User: A lone tryptophan sits in a loop of my target, a DUF4258 domain-containing protein from Coriobacteriia, at a site mixing charged and hydrophobic side chains. What makes a 69-residue minibinder suit this surface?

Target: MDQRTLFLRQVKLFVEKHGFILVPREQNISFMAEHGMTVDDLRRVILSLEPRDMFDGPEPDRDPRRAEKWTVAEFSPEYEEETLYLKLSVRTDVERCKCLSVKLYVDRRGTRE

Starting binder: RKRRSPLEAHPIILREYLESFEEYVKEGLTKEDDFYDDADNPITAEGYLINMLRDFERVFEKLKKKEQQ

In silico complex, binder last:
Amino acid sequence: MDQRTLFLRQVKLFVEKHGFILVPREQNISFMAEHGMTVDDLRRVILSLEPRDMFDGPEPDRDPRRAEKWTVAEFSPEYEEETLYLKLSVRTDVERCKCLSVKLYVDRRGTRE
Amino acid sequence: RKRRSPLEAHPIILREYLESFEEYVKEGLTKEDDFYDDADNPITAEGYLINMLRDFERVFEKLKKKEQQ
């Protein structure tokens, strides 16, 4: 079983058991409110993720204070007519999941039109 | 299926977050290494909550201004 499948299985198990925390930064709050999304909607998106939606990670958190405890991955799932960017982290010893970032996925080639 | 307006969604998001944060605190996950401010200083769970509520208020005020335009 590959890393992506294992990580995502952990995410879903932790979210089903304990829920998750959306990090309360203005960007995340603004995105959710402006798109009419609730945390319950985001929960459903997370529980519907597939390994192919992961485009980066899993890898330790880049902050050295969290790297030992938290593992991070980034996802670009399709949700309705949009592609979302989700950055999720898990801490296995306490069985918790955080959503560090939620926004629209932006192609590195930039925006056209 | 239809999403809520921003002003409808905001209070729901806040309630959901407060409920999740309460569960997080109850289960003892409030160690200092889990909470930091924007300057990367460790803070208490209470300080983190206060900062978060300020961010929610700031976003709400922006949404209200948008709706009035």
């Amino acid at each position: 079983m590959d890393q992506r499948t294992l990580f995502l299985r952990q995410v879903k198990l932790f979210v089903e058991k304990h829920g998750f925390i959306l990090v309360p930064r203005e960007q995340n709050i603004s995105f959710m409110a402006e798109h009419g999304m609730t945390v319950d909607d985001l929960r459903r998106v997370i529980l519907s993720l597939e390994p192919r939606d992961m485009f980066d990670g899993p890898e330790p958190d880049r902050d050295p204070r969290r790297a030992e405890k938290w593992t991070v991955a980034e996802f670009s799932p399709e949700y309705e007519e949009e592609t979302l960017y989700l950055k999720l982290s898990v801490r296995t010893d306490v069985e918790r999941c955080k959503c560090l970032s939620v926004k629209l996925y932006v192609d590195r080639r930039g925006t056209r039109e | 299926r239809k999403r809520r307006s921003p002003l409808e969604a905001h209070p729901i998001i806040l309630r959901e977050y407060l409920e999740s944060f309460e569960e997080y605190v109850k289960e003892g996950l409030t160690k200092e290494d889990d909470f930091y401010d924007d300057a990367d200083n460790p803070i208490t769970a209470e300080g983190y909550l206060i900062n978060m509520l300020r961010d929610f208020e700031r976003v709400f005020e922006k949404l209200k201004k948008k709706e009035q335009q």

Reply: We can compare each design with the parent sequence, meaning the best one so far. All structures and binding outcomes here are computed predictions, and none is measured in an assay.

User: What does F56E do in the binder's second helix?

Reply: F56E is predicted to weaken binding severely. F56 rests against the target's I29, and with glutamate there the binder cannot be placed reliably. A charge is probably costly against this hydrophobic surface.

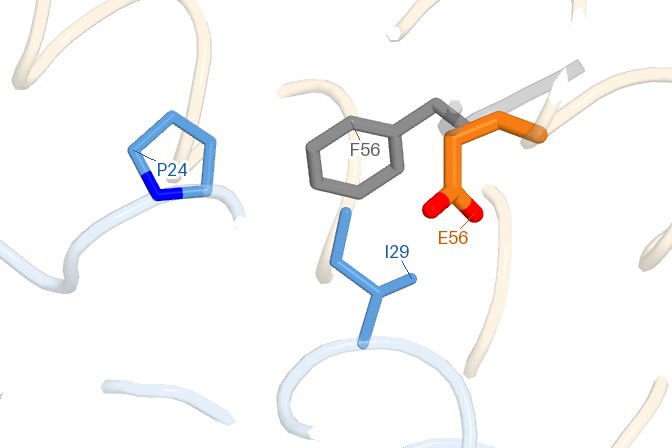
F56E beside target P24 and I29, with the old side chain gray, the new one orange and target residues blue. In every panel, a dashed line is a polar contact in that particular model; the description keeps to bonds found in a majority of the models.

User: And I13T, in the first helix?

Reply: I13T ranks far lower. I13 nestles against target M32, A33 and M37, while the threonine design has no dependable bound arrangement. Threonine is similarly branched but smaller and polar, so it likely covers this nonpolar patch poorly.

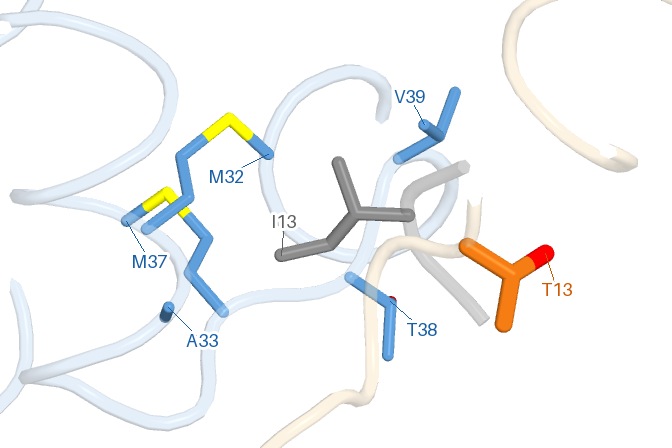
I13T with target M32, A33 and M37.

User: What about M52F in the second helix?

Reply: M52F ranks about level, so the parent sequence stays. The ring keeps methionine's contact with target P24 and adds I29. Elsewhere contacts come and go: binder F21 gains target I21, for example, while binder I13 loses target A33. These shifts may offset each other.

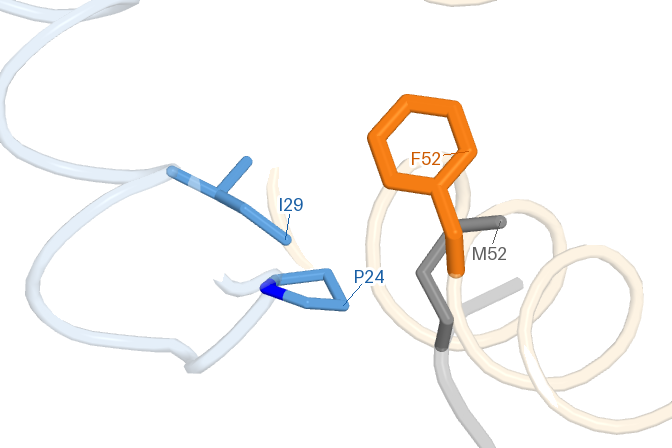
M52F near target P24 and I29.

User: How does Y24W fare in the first helix?

Reply: Y24W is predicted to strengthen binding and enters the parent sequence. Tyrosine touches target I21 and R96; tryptophan keeps both and also reaches K98 and the target's own tryptophan, W70. Its larger ring probably covers more surface, including the nonpolar stems of the basic side chains.

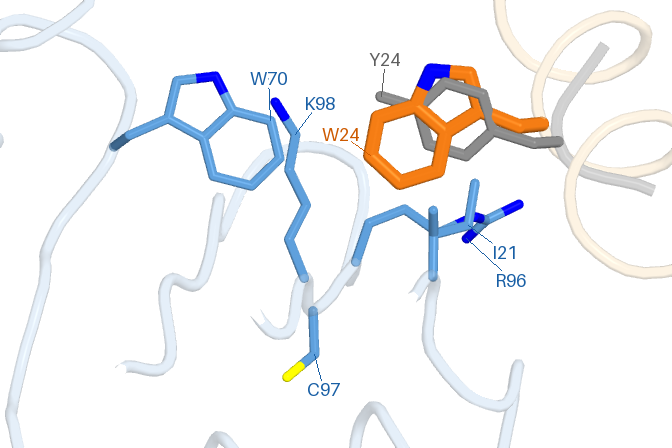
Y24W among target I21, W70, R96 and K98.

User: What happens with E16R+M52I?

Reply: E16R+M52I is a much poorer predicted binder. In the parent sequence, first-helix E16 lies against target T38 and V39 and hydrogen-bonds to the backbone of target V39 and D40, while M52 touches target P24. The double mutant has no trustworthy placement. Arginine cannot accept hydrogen bonds as glutamate does, a plausible cause, but this design cannot separate the mutations.

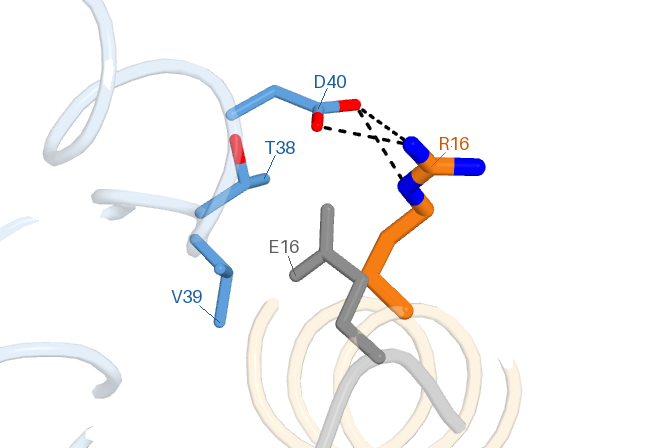
E16R with target T38, V39 and D40.

User: And histidine at binder position 56?

Reply: F56H is predicted to bind worse. Phenylalanine touches target P24 and I29 in this parent sequence, but histidine keeps only I29. Binder V59 also loses target S30, though binder D34 gains contact with target W70. A smaller, more polar ring seems only a partial substitute.

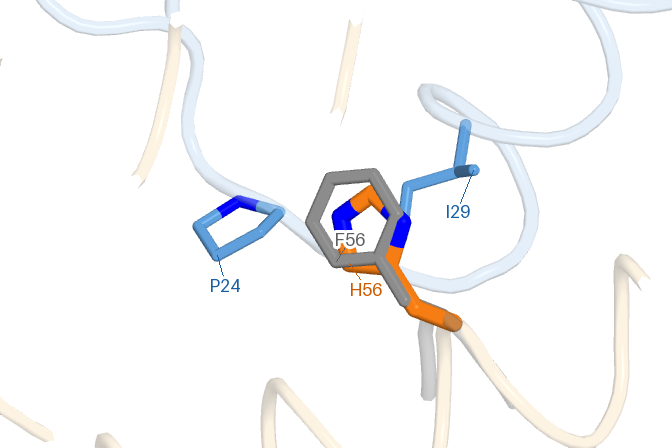
F56H next to target P24 and I29.

User: What does E32W do in the binder's connecting loop?

Reply: E32W leaves predicted binding about the same and is not kept. Glutamate only grazes target K69, whereas tryptophan leans on target V94, and binder R58 gains packing against target E26. The added contacts bring no evident benefit.

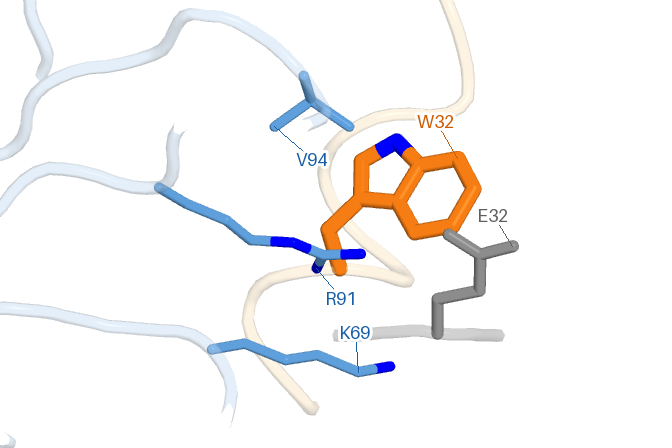
E32W with target K69, R91 and V94.

User: And D34Y+D40G, in that same loop?

Reply: D34Y+D40G is predicted to stabilize the complex, and both mutations carry forward. Binder D34 has no consistent partner in the parent sequence; Y34 lies against target R91 and V94 and makes a backbone hydrogen bond to K98. G40 retains the backbone hydrogen bond to target R65 while removing a negative charge near target D63. Binder Y17 also shifts from target I21 to L22 and V23. Added packing and reduced repulsion could both contribute, and neither mutation can be credited alone.

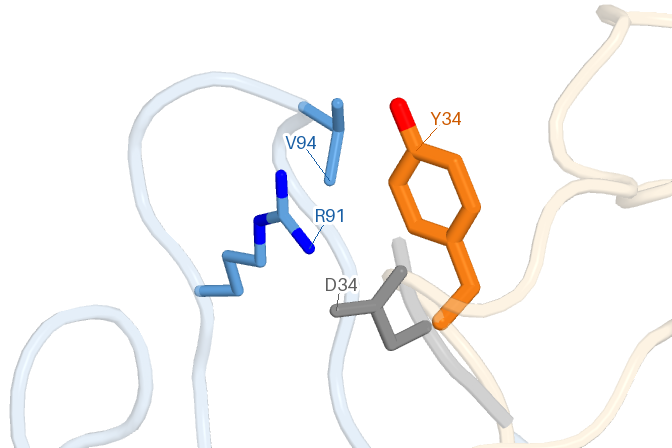
D34Y near target R91 and V94, with the old binder overlaid on the new pose.

User: What about reversing a first-helix charge with E27K?

Reply: E27K ranks lower. Either side chain only skims target R96, but binder W24 and Y36 both lose their contacts with target W70. A lysine near that arginine may be electrostatically unfavorable and unsettle its neighbors.

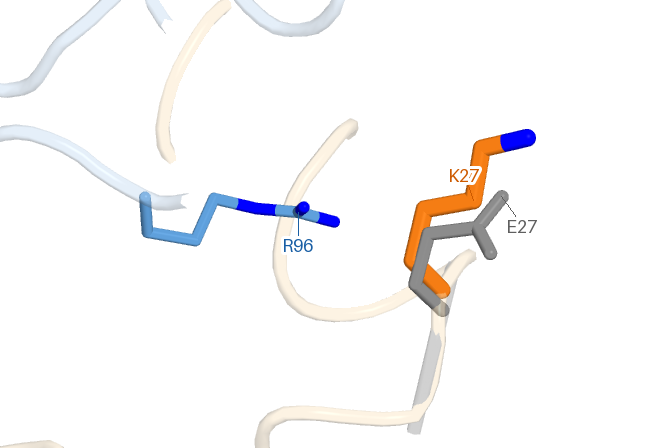
E27K beside target R96.

User: How does I12V+K62A do, with one mutation in each helix?

Reply: I12V+K62A is predicted to destabilize the complex greatly. Valine hardly reaches target T38, where isoleucine sits snugly, and alanine gives up lysine's salt bridge to target E26. Binder R4 also loses its links to target G36 and D41. Trimming both helices probably loosens the fit, though each mutation's share is unknown.

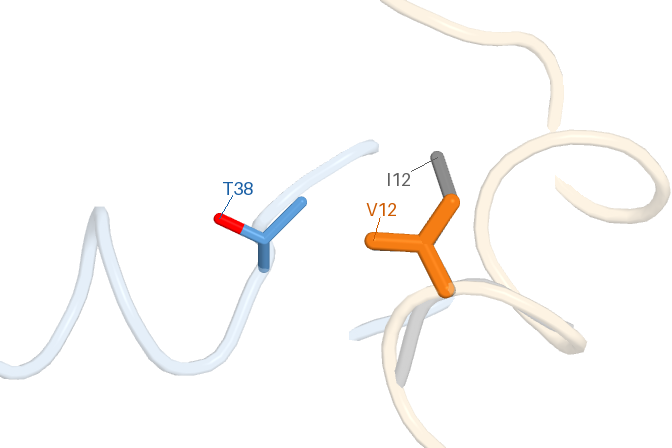
I12V beside target T38.

User: And F56V?

Reply: With F56V, the design is predicted to bind far worse. Phenylalanine's contact with target I29 gives way to a complex too uncertain to interpret. Since valine is nonpolar too, hydrophobicity alone seems insufficient. Together with glutamate and the milder loss with histidine, this suggests a need for a large, flat, nonpolar ring.

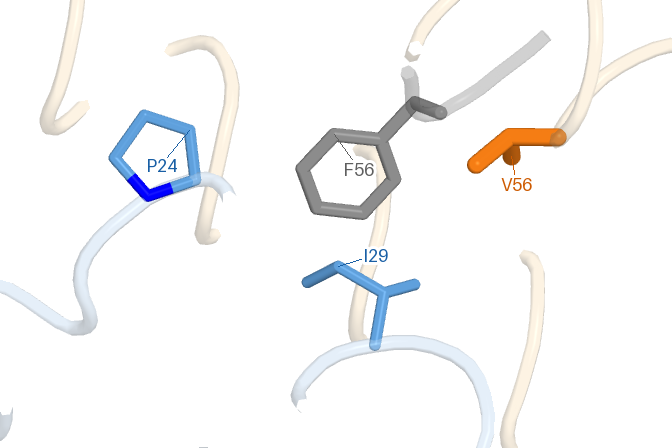
F56V with target P24 and I29.

User: What about its neighbor, with D55N?

Reply: D55N is a better predicted binder and becomes the parent sequence. Aspartate merely brushes target P24, R25, E26 and I29. Asparagine hydrogen-bonds to the P24 backbone and settles against E26. The amide likely helps by offering a hydrogen-bond donor and removing a negative charge beside a glutamate.

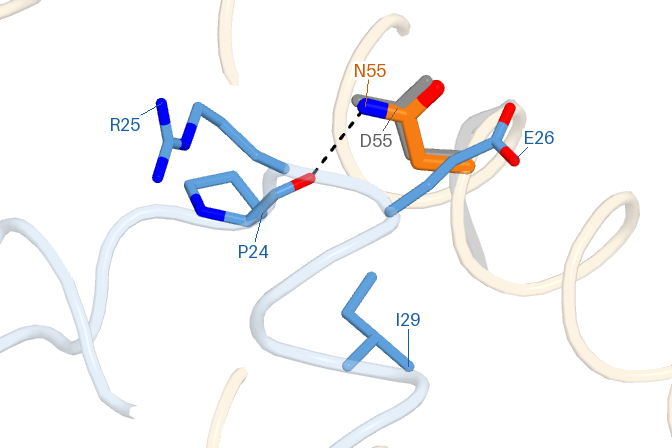
D55N among target P24, R25, E26 and I29.

User: What does Y17S do in the first helix?

Reply: Y17S ranks higher and is carried forward. Tyrosine hydrogen-bonds to the backbone of target L22 and V23 and touches L22, P24 and V39, while serine scarcely reaches V39. The contacts do not explain the gain.

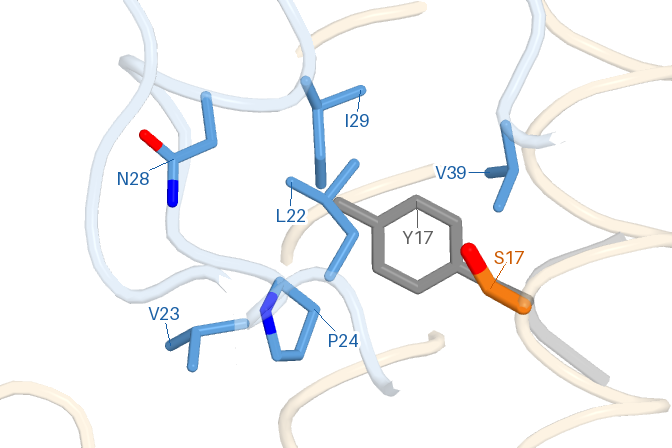
Y17S with target L22, V23, P24 and V39.

User: And R4I, in the binder's N-terminal loop?

Reply: R4I makes little difference to predicted binding and is not adopted. Arginine forms a salt bridge with target D41, touches T38 and hydrogen-bonds to the G36 backbone. Isoleucine only rests on G36, and binder I13 loses target M37. Those arginine links may be worth little because water competes for them.

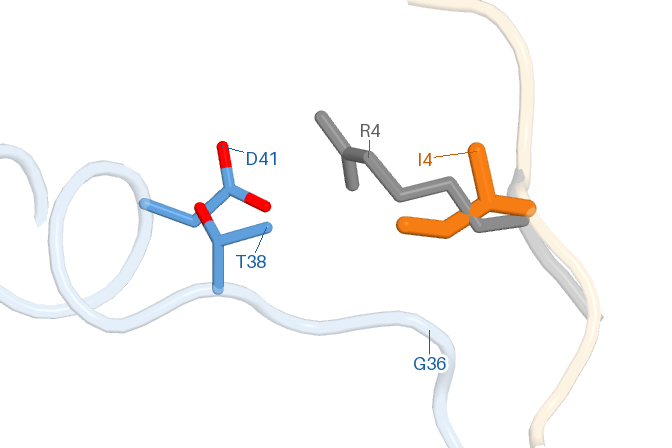
R4I near target G36, T38 and D41.

User: How about Y48A in the second helix?

Reply: Y48A ranks about the same, leaving the parent sequence in place. Alanine loses tyrosine's contact with target P24, and binder Y36 loses its hydrogen bond to target W70. Both interactions appear dispensable here.

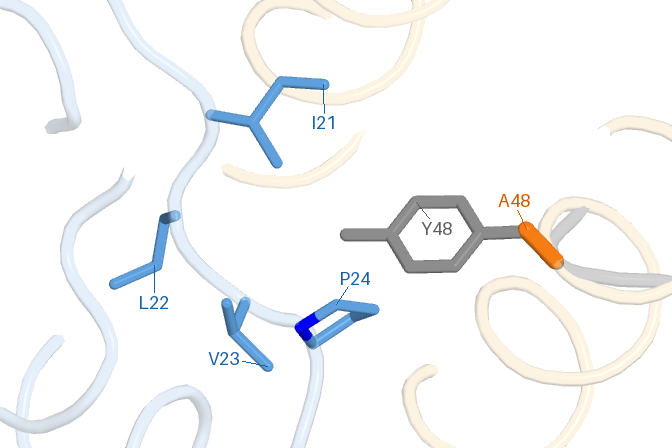
Y48A with target I21, L22, V23 and P24.

User: What does M52I do by itself?

Reply: M52I is essentially neutral for predicted binding and is not kept. Isoleucine touches target P24 just as methionine does. This points to E16R as the likely problem in E16R+M52I, although the parent sequence differs between the two comparisons.

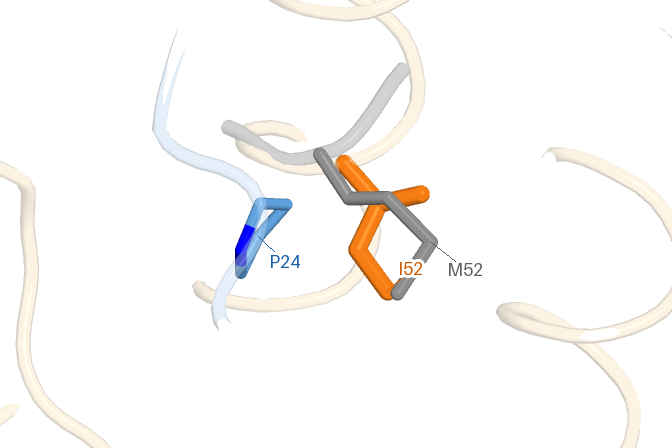
M52I beside target P24.

User: And R4Y?

Reply: R4Y ranks level with the parent sequence, which stays. Tyrosine keeps the contact with target T38 but loses the bonds to G36 and D41, and binder I13 again loses target M37. As with isoleucine, the salt bridge seems optional.

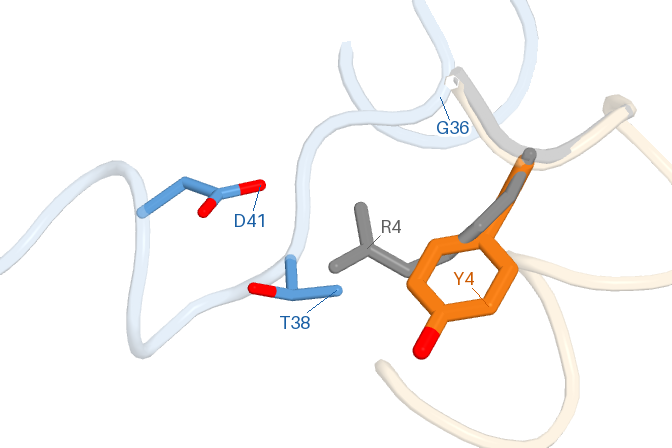
R4Y near target G36, T38 and D41.

User: What about removing a hydroxyl with Y34F?

Reply: Predicted binding is about unchanged by Y34F, so tyrosine remains. Phenylalanine preserves the packing against target R91 and V94 and the backbone hydrogen bond to K98, though binder Y36 loses its bond to target W70. The hydroxyl apparently adds little.

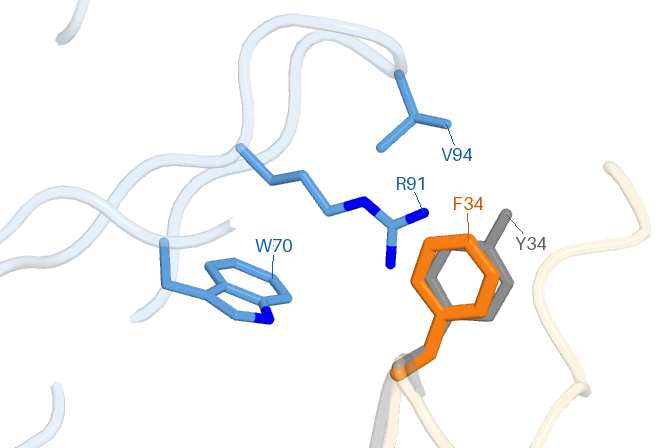
Y34F with target W70, R91 and V94.

User: Which design is best overall?

Reply: The one carrying Y17S+Y24W+D34Y+D40G+D55N. It is predicted to bind far better than the starting binder, and its interface is modelled with confidence.

Its sequence: RKRRSPLEAHPIILRESLESFEEWVKEGLTKEDYFYDDAGNPITAEGYLINMLRNFERVFEKLKKKEQQ

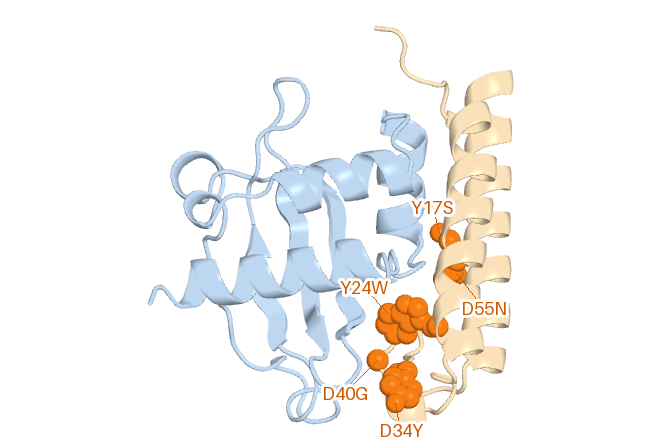
The whole final complex, with the target pale blue, the binder pale orange and side chains that differ from the start as orange spheres.

User: So what does this target want from a binder?

Reply: The predictions favor a hydrophobic center, with binder I13 against target M32, A33 and M37, and binder F56 against target I29. They also favor tryptophan at binder position 24, spanning target I21, W70, R96 and K98. For polar contacts, they favor binder N55 bonding to the target P24 backbone, and probably binder E16 bonding to the backbone of target V39 and D40.

In the binder's loop, an aromatic ring at 34 together with glycine at 40 is preferred, and in the first helix serine outranks tyrosine at 17. Binder positions 4, 32 and 48 tolerate the replacements tried, and 52 accepts methionine, isoleucine or phenylalanine.

The predictions disfavor smaller or more polar side chains at binder positions 13 and 56, lysine at 27 near target R96, probably arginine at 16, and trimming binder I12 and K62 together.